The target is BetI, an HTH-type transcriptional regulator from Gammaproteobacteria; the chain used here may be just one domain of the protein.

Target sequence: MIIEGNFDASQVNGPAMKTWLAFWATSMHHPSLHRLQRINDHRLYSNLCCQFRRVLPLDQARSAARGLAALIDGLWLRGALSGDAFDTEQAHQIAYEYMDFQLAKQVS

The site is almost entirely helical. It combines the target's C-terminal stretch from Q93 to S108, where acidic E97 and D100 lie among hydrophobic side chains, with a neighbouring patch around Q51, F52 and V55. The binder is a 116-residue nanobody, numbered sequentially along its chain rather than by an antibody scheme.

Starting binder: EVQLVESGGGLVQAGGSLRLFCAASGFPVSEVSIAWLRQAPGKRREWVALIYRSGSTVYADSVKDRFTISRDNAKNTVSLQMNSLKPEDTAIYFCARIAGLEPILWGQGTQVTVSS

In silico complex, binder last:
């Protein structure tokens, strides 16, 4: 599942999160790295949209995918900035509840 | 076989109460999210209430404070207590299993009619 892959233990430890943030910040100042970062960002959205398309029409799948991608990024960012230990179980619950809520509302 | 079956619908006067039940077979209700939706004549189906795997709940604004969704793990059911019913609540009520991106499992629906 894409959600678990984004919160895998190898990617949510303190060094991995700091490395990801450093890459993000550096990529903004280097054109070739900036292009790579945009490709990676689109990859998450495209993967989520593909999965939502299995159960939702295109416009609704795009909306759900944008929201979930932003939520995943926000959970990472807030975790990295807070300095607290990253709570993987809470992140999974938040992401899955968002997903289930979007499905309940949009299949209407 | 995996299925959901709604029951408890009927005719009730405005201001009255009714309790709907959603009985699950083939999977535990505690491991999925269960939603109630409704479809009034000539309208699209609309979301009413959701109970998450965690037991947390969320409601549509139109039913908030009047409807209560709850889960009974021992009976493998989810229920919808509907109080202060209005004619606008008249609809076929469906329960649905929402489990991430797995195909949504629908019940057959139960009719609720609220007379003025």
């Amino acid at each position: 599942m894409i959600i678990e892959g984004n919160f895998d233990a190898s990617q949510v430890n303190g060094p991995a999160m700091k490395t990801w943030l450093a890459f993000w910040a550096t990529s903004m100042h280097h054109p070739s790295l900036h292009r790579l970062q945009r490709i990676n960002d689109h990859r998450l959205y495209s993967n989520l949209c593909c999965q939502f398309r299995r159960v939702l029409p295109l416009d609704q799948a795009r909306s759900a995918a944008r929201g979930l991608a932003a939520l995943i990024d926000g959970l990472w960012l807030r975790g990295a900035l807070s300095g607290d230990a990253f709570d993987t179980e809470q992140a999974h619950q938040i992401a899955y509840e968002y997903m289930d809520f979007q499905l309940a509302k949009q299949v209407s | 076989e995996v299925q959901l079956v709604e029951s408890g619908g009927g005719l009730v006067q405005a201001g009255g109460s009714l309790r709907l039940f959603c009985a699950a077979s083939g999977f535990p209700v505690s491991e999925v999210s269960i939603a109630w939706l409704r479809q009034a004549p000539g309208k699209r189906r609309e979301w009413v209430a959701l109970i998450y795997r965690s037991g947390s709940t969320v409601y549509a604004d139109s039913v908030k404070d009047r409807f209560t969704i709850s889960r009974d793990n021992a009976k493998n059911t989810v229920s919808l207590q509907m109080n202060s019913l209005k004619p606008e609540d008249t609809a076929i009520y469906f329960c649905a299993r929402i489990a991430g991106l797995e195909p949504i499992l629908w019940g057959q629906g139960t009719q609720v009619t609220v007379s003025s």

Nothing here is measured: the structures are computed, and each change in binding reflects how a model rates that variant's interface. Every candidate makes replacements in the baseline, the best binder up to that point, and is compared with it.

## Candidate 1: G100R

G100R, in CDR3, ranks higher than the starting design. The glycine contributes only a backbone hydrogen bond to target D100. Arginine keeps that bond and lays its long side chain against target Y96, and this added packing probably accounts for the gain. R100 enters the baseline.

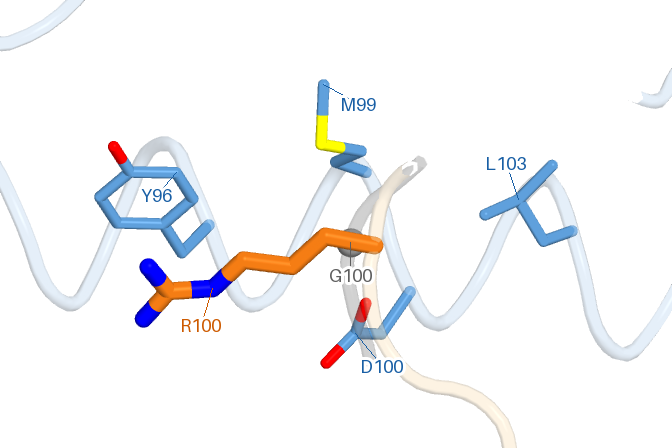
G100R near target Y96, M99, D100 and L103, with the old side chain gray, the new one orange and target residues blue. Here and below, any dashes link polar atoms that lie close in one sampled model; a bond that most other predictions lack is treated as absent in the text.

## Candidate 2: R100S+L101I+P103I

R100S+L101I+P103I, all in CDR3, is predicted to be very damaging. In the baseline, R100 engages target Y96 and D100, L101 rests on target Q51 and M99, and P103 only grazes target V55. Serine has less reach than arginine, and isoleucine branches closer to the backbone than leucine. The model cannot place this candidate reliably, and no single replacement can be blamed.

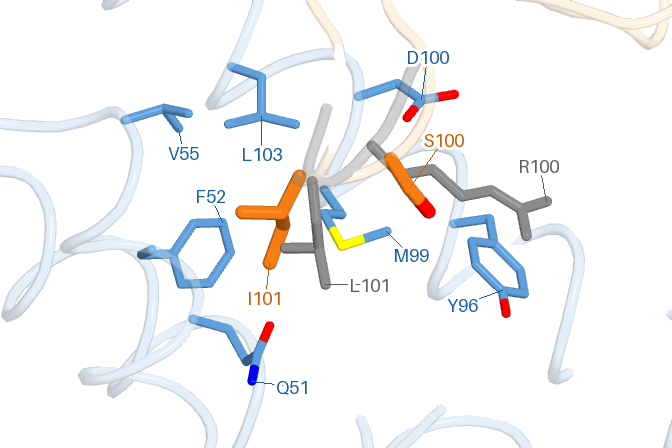
L101I and R100S beside target Q51, F52, Y96, M99 and D100.

## Candidate 3: L50F

With L50F in CDR2, the binder is far less likely to bind, by the model. The leucine sits against target F101 and A104, and the phenylalanine version has no dependable binding mode. Both side chains are hydrophobic, so the likely problem is shape: a rigid ring may not fit this close to the helix.

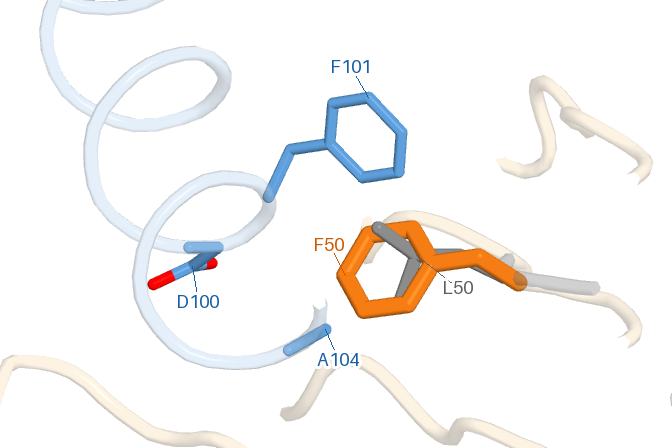
L50F with target D100, F101 and A104.

## Candidate 4: I98W+R100Y+P103M

The CDR3 combination I98W+R100Y+P103M ranks much lower. It enlarges I98, which lies on target D100, L103 and A104, swaps the arginine beside target Y96 for a ring, and removes the proline near target V55. The resulting complex is too uncertain to interpret. Crowding by tryptophan is plausible, but so is a change in loop shape.

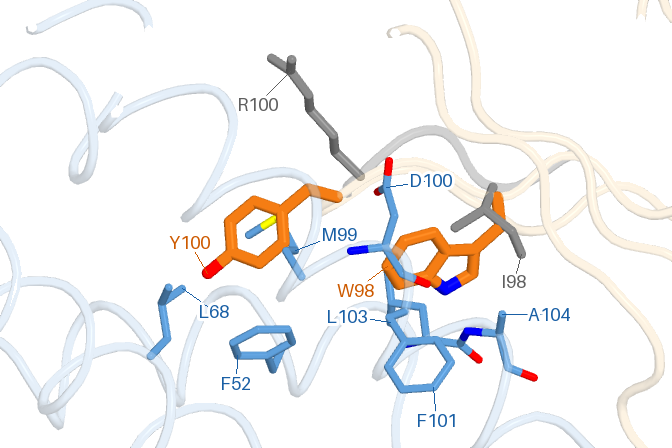
R100Y and I98W overlaid on the earlier design's pose, near target M99, D100, L103 and A104.

## Candidate 5: Y52F+I98T+P103V

Y52F+I98T+P103V is predicted to weaken binding sharply. CDR2 residue Y52, which contacts target E97, loses its hydroxyl. In CDR3, a smaller, polar threonine takes the place of the isoleucine next to target L103 and A104, and valine replaces the proline. No trustworthy arrangement emerges, and the three effects cannot be separated.

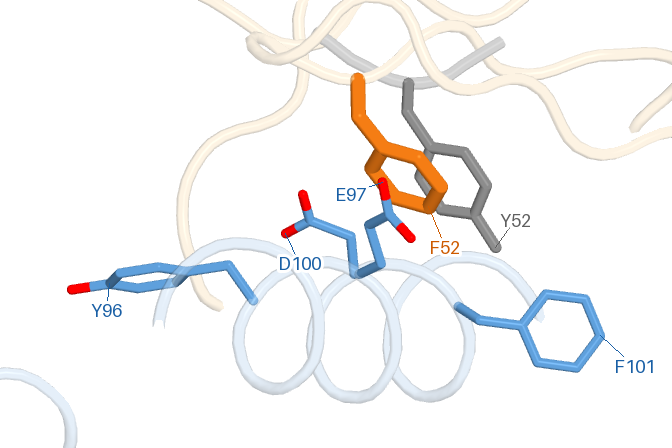
Y52F among target Y96, E97, D100 and F101.

## Candidate 6: L101F

L101F, in CDR3, is predicted to be tolerated, ranking about level with the baseline. Phenylalanine keeps the leucine's contacts with target Q51 and M99 and adds target F52, while binder I104 picks up target V55. The patch appears to have room for a ring, although the extra contacts bring no clear gain. The baseline keeps L101.

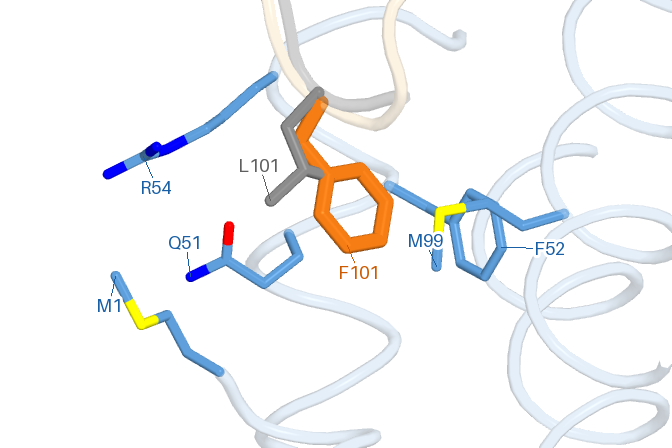
L101F with target Q51, F52, R54 and M99.

## Candidate 7: I104P

The CDR3 replacement I104P is predicted to be harmless, with no real advantage. Proline touches target V107 just as isoleucine does, and framework residue R45 gains contact with target S108. A compact nonpolar side chain seems sufficient here, even one that constrains the backbone. The baseline is unchanged.

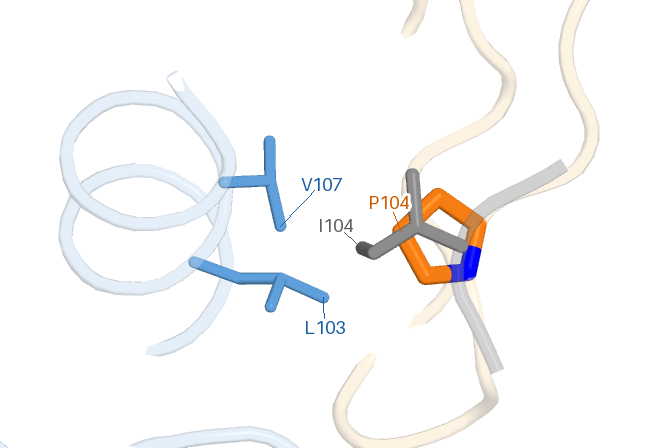
I104P next to target L103 and V107.

## Candidate 8: L50P+Y52D+I104Y

L50P+Y52D+I104Y is predicted to be severely harmful. Beforehand, CDR2 residues L50 and Y52 cover target F101, A104 and E97, and CDR3 residue I104 meets target V107; afterwards, the model finds no convincing fit. Proline could disturb the CDR2 strand, aspartate could repel target E97, and tyrosine adds bulk, but none is tested alone.

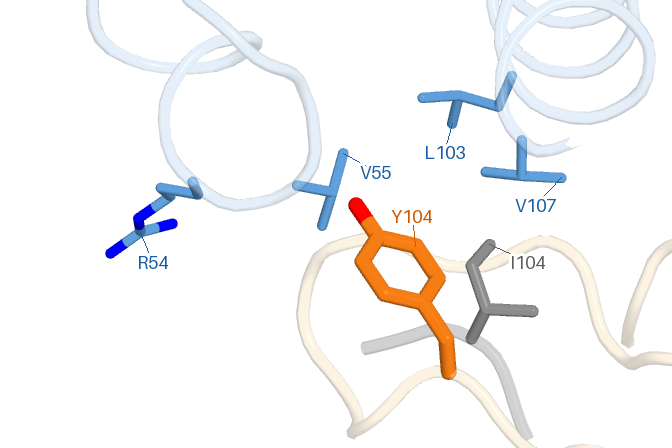
I104Y overlaid on the earlier design's pose, with target R54, V55, L103 and V107.

## Candidate 9: S33Y

S33Y, in CDR1, ranks far below the baseline. The serine nestles against target D100 and hydrogen-bonds to it. Tyrosine also offers a hydroxyl, but at the far end of a large ring that probably cannot occupy the same space. The candidate's placement on the target is unresolved.

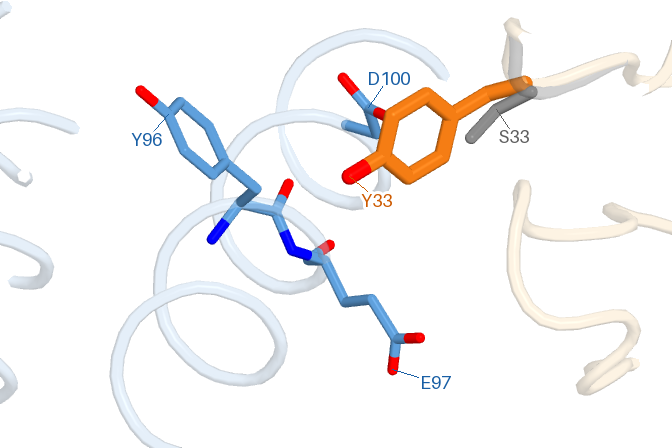
S33Y overlaid on the earlier design's pose, near target Y96, E97 and D100.

## Candidate 10: S33R

S33R is also predicted to weaken binding greatly. A positive charge opposite target D100 could in principle turn the serine's hydrogen bond into a salt bridge, yet no credible complex forms in the model. As with tyrosine, size seems to outweigh complementary chemistry.

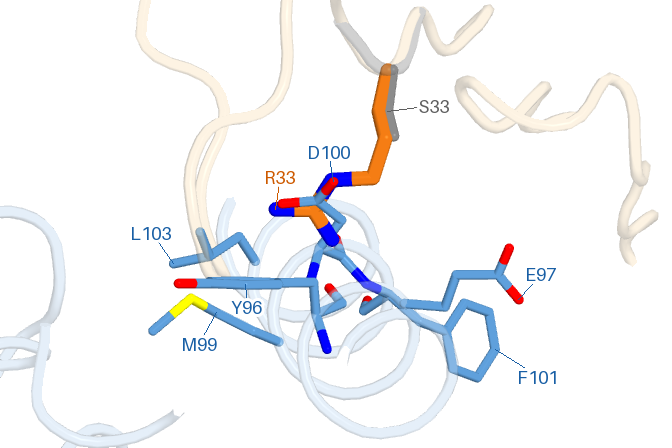
S33R overlaid on the earlier design's pose, among target Y96, E97, D100 and F101.

## Candidate 11: Y52W

Y52W makes the binder much less likely to bind, by the model. The CDR2 tyrosine leans on target E97, whereas the tryptophan variant cannot be positioned with confidence. Aromatic character alone is evidently insufficient; the wider ring, the missing hydroxyl or both may be responsible.

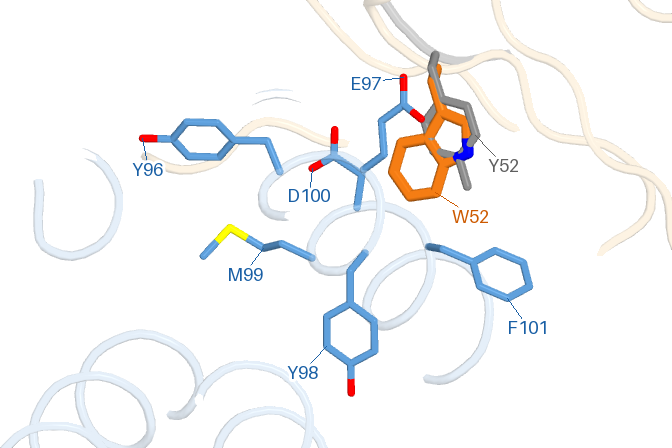
Y52W overlaid on the earlier design's pose, beside target Y96, E97, D100 and F101.

## Candidate 12: S33N

S33N is predicted to be highly damaging. Asparagine can donate a hydrogen bond, as serine does to target D100, and is only modestly larger. Even so, the model settles on no reliable complex. Together with the tyrosine and arginine results, this suggests very little spare room at binder position 33.

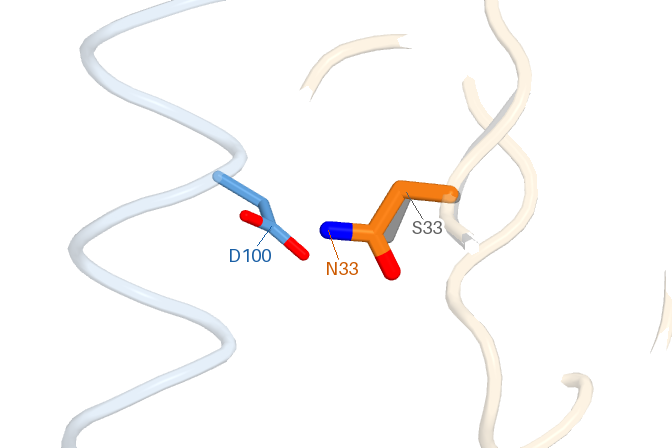
S33N overlaid on the earlier design's pose, with target D100.

## Candidate 13: A99H

A99H, in CDR3, is predicted to be advantageous. The alanine has no consistent contact with the target, and histidine only brushes target D100. So light a touch does not really explain the gain; an effect on loop conformation is one possibility. H99 joins R100 in the baseline.

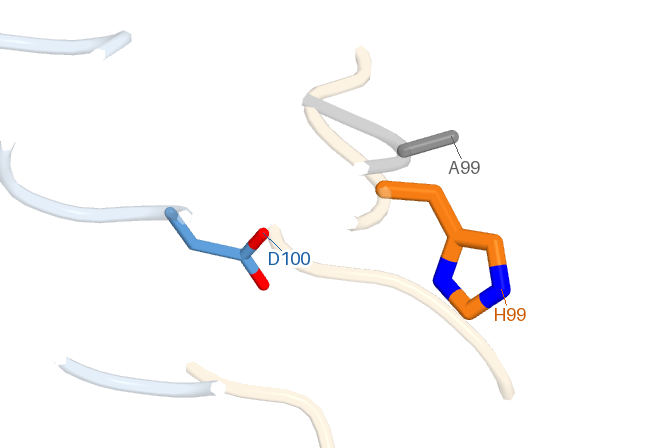
A99H near target D100.

## Candidate 14: S54F+L101A+I104F

S54F+L101A+I104F ranks far lower. In CDR2, phenylalanine trades the S54 hydrogen bond to target E97 for packing against target Q93, Y96 and E97, while binder S56 takes over hydrogen bonding to that glutamate. In CDR3, alanine gives up the L101 contacts with target Q51, F52, M99 and L103 and merely skims target R54. Binder F104 reaches target L103 as well as V107.

Elsewhere, binder Y52 meets target D100, and binder R100 touches target M99 but loses its backbone bond to target D100. The vacated patch and that lost bond are plausible causes, uncompensated by the new contacts, though no replacement is isolated.

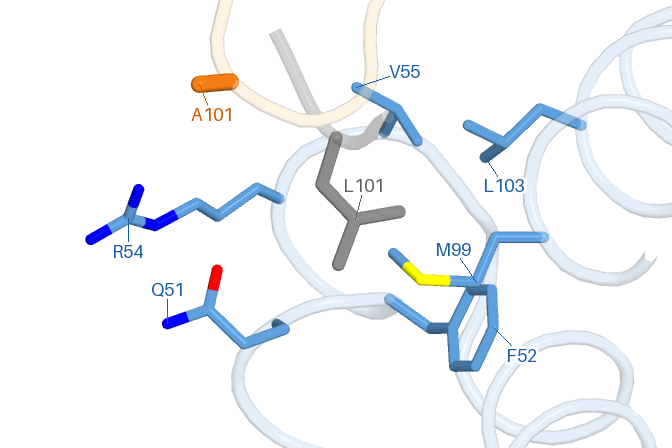
L101A with target Q51, F52, R54, M99 and L103.

## Candidate 15: S33N

S33N, now on the baseline containing H99, is again predicted to be very harmful. The serine's close, hydrogen-bonded contact with target D100 gives way to an uncertain complex. The altered CDR3 does not appear to relax the requirement in CDR1.

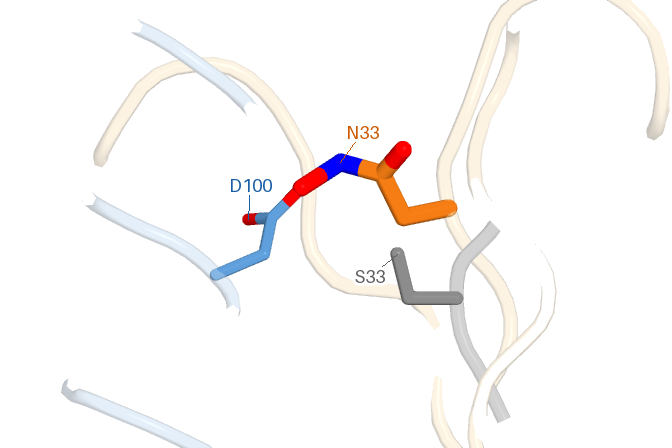
S33N beside target D100.

## Candidate 16: I98F+R100G+L101F

I98F+R100G+L101F, all in CDR3, is predicted to strengthen binding. F98 retains the isoleucine's contacts with target D100, L103 and A104 and extends to target V107. Binder F101 keeps target Q51, F52 and M99, and exchanges target L103 for I2 and L48. The restored G100 preserves the backbone bond to target D100, while binder H99 takes over the arginine's contact with target Y96. Binder I104 shifts from target V107 to V55, and binder L50 loses target A104.

The two rings probably cover the hydrophobic surface more fully. However, L101F alone made little difference on an earlier baseline, so the credit belongs to the combination. All three replacements carry forward.

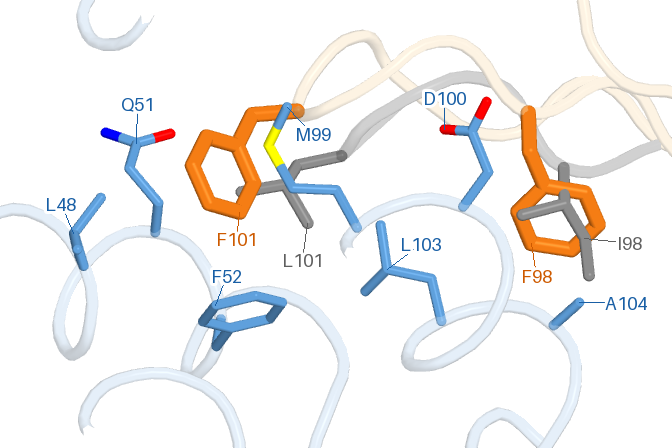
L101F and I98F against target L48, Q51, F52, M99, D100, L103 and A104.

## Candidate 17: S33N+V58W+I104M

S33N+V58W+I104M is far less likely to bind, by the model. It alters the serine bonded to target D100, the CDR2 valine on target F101 and the CDR3 isoleucine on target V55, and yields no firm structure for the complex. S33N was enough to do this on earlier baselines, so little can be concluded about its companions.

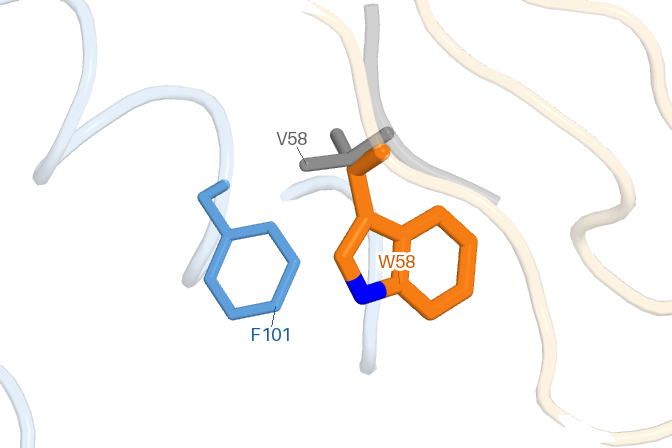
V58W next to target F101.

## Candidate 18: A35G

A35G, in CDR1, ranks much lower. The alanine makes only marginal contact with target A104, yet without its methyl group the model cannot locate the binder reliably. The contacts do not explain so large an effect; glycine may loosen the strand or leave a cavity in the binder.

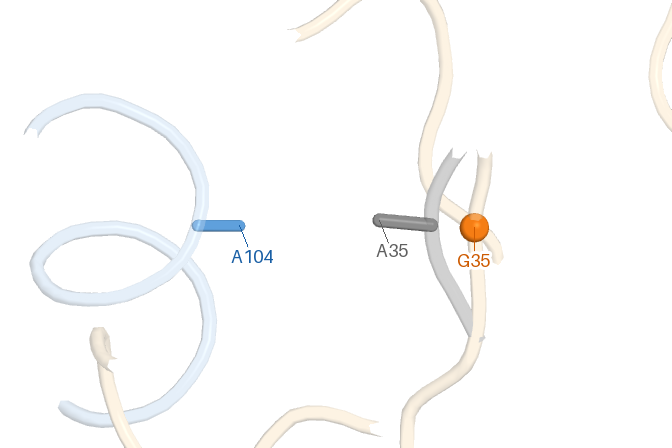
A35G overlaid on the earlier design's pose, near target A104.

## The resulting design

Candidate 16 is the best overall, differing from the start by I98F+A99H+L101F. It ranks far higher than the starting design, although its predicted interface is only moderately confident.

Final binder: EVQLVESGGGLVQAGGSLRLFCAASGFPVSEVSIAWLRQAPGKRREWVALIYRSGSTVYADSVKDRFTISRDNAKNTVSLQMNSLKPEDTAIYFCARFHGFEPILWGQGTQVTVSS

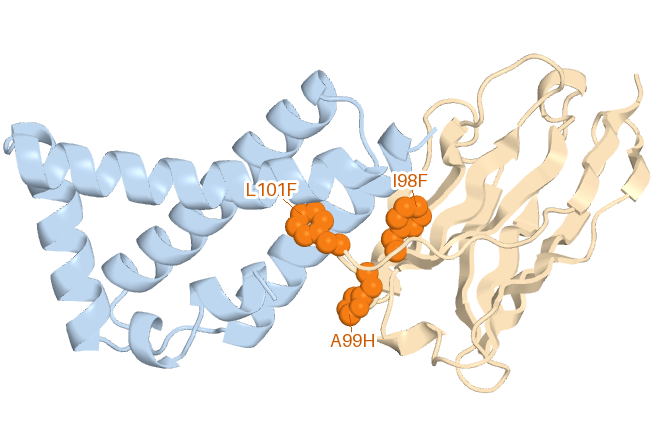
The final complex, with the target pale blue, the binder pale orange and side chains that differ from the start as orange spheres.

## What the predictions favor

Target D100 is the polar centre of the modelled interface, hydrogen-bonded by binder S33 and the backbone of binder position 100. The predictions favor keeping that small serine, since every larger substitute ranks far lower. Position 100 accepts arginine or glycine, with either R100 or H99 covering target Y96.

CDR3 supplies the hydrophobic reach. The favored combination has phenylalanine at binder 98, over target L103, A104 and V107, and another at binder 101, on target I2, L48, Q51, F52 and M99. A compact nonpolar residue suffices at binder 104.

The predictions also favor retaining the rest of the binding face: binder W47, L50, Y52 and V58 around target F101, binder S54 bonded to target E97, and framework W106 and R45 at target V107 and S108. They argue against enlarging binder S33, L50 or Y52 and against trimming A35 to glycine. Shrinking position 101 or replacing P103 also warrants caution, though those changes appear only in combinations.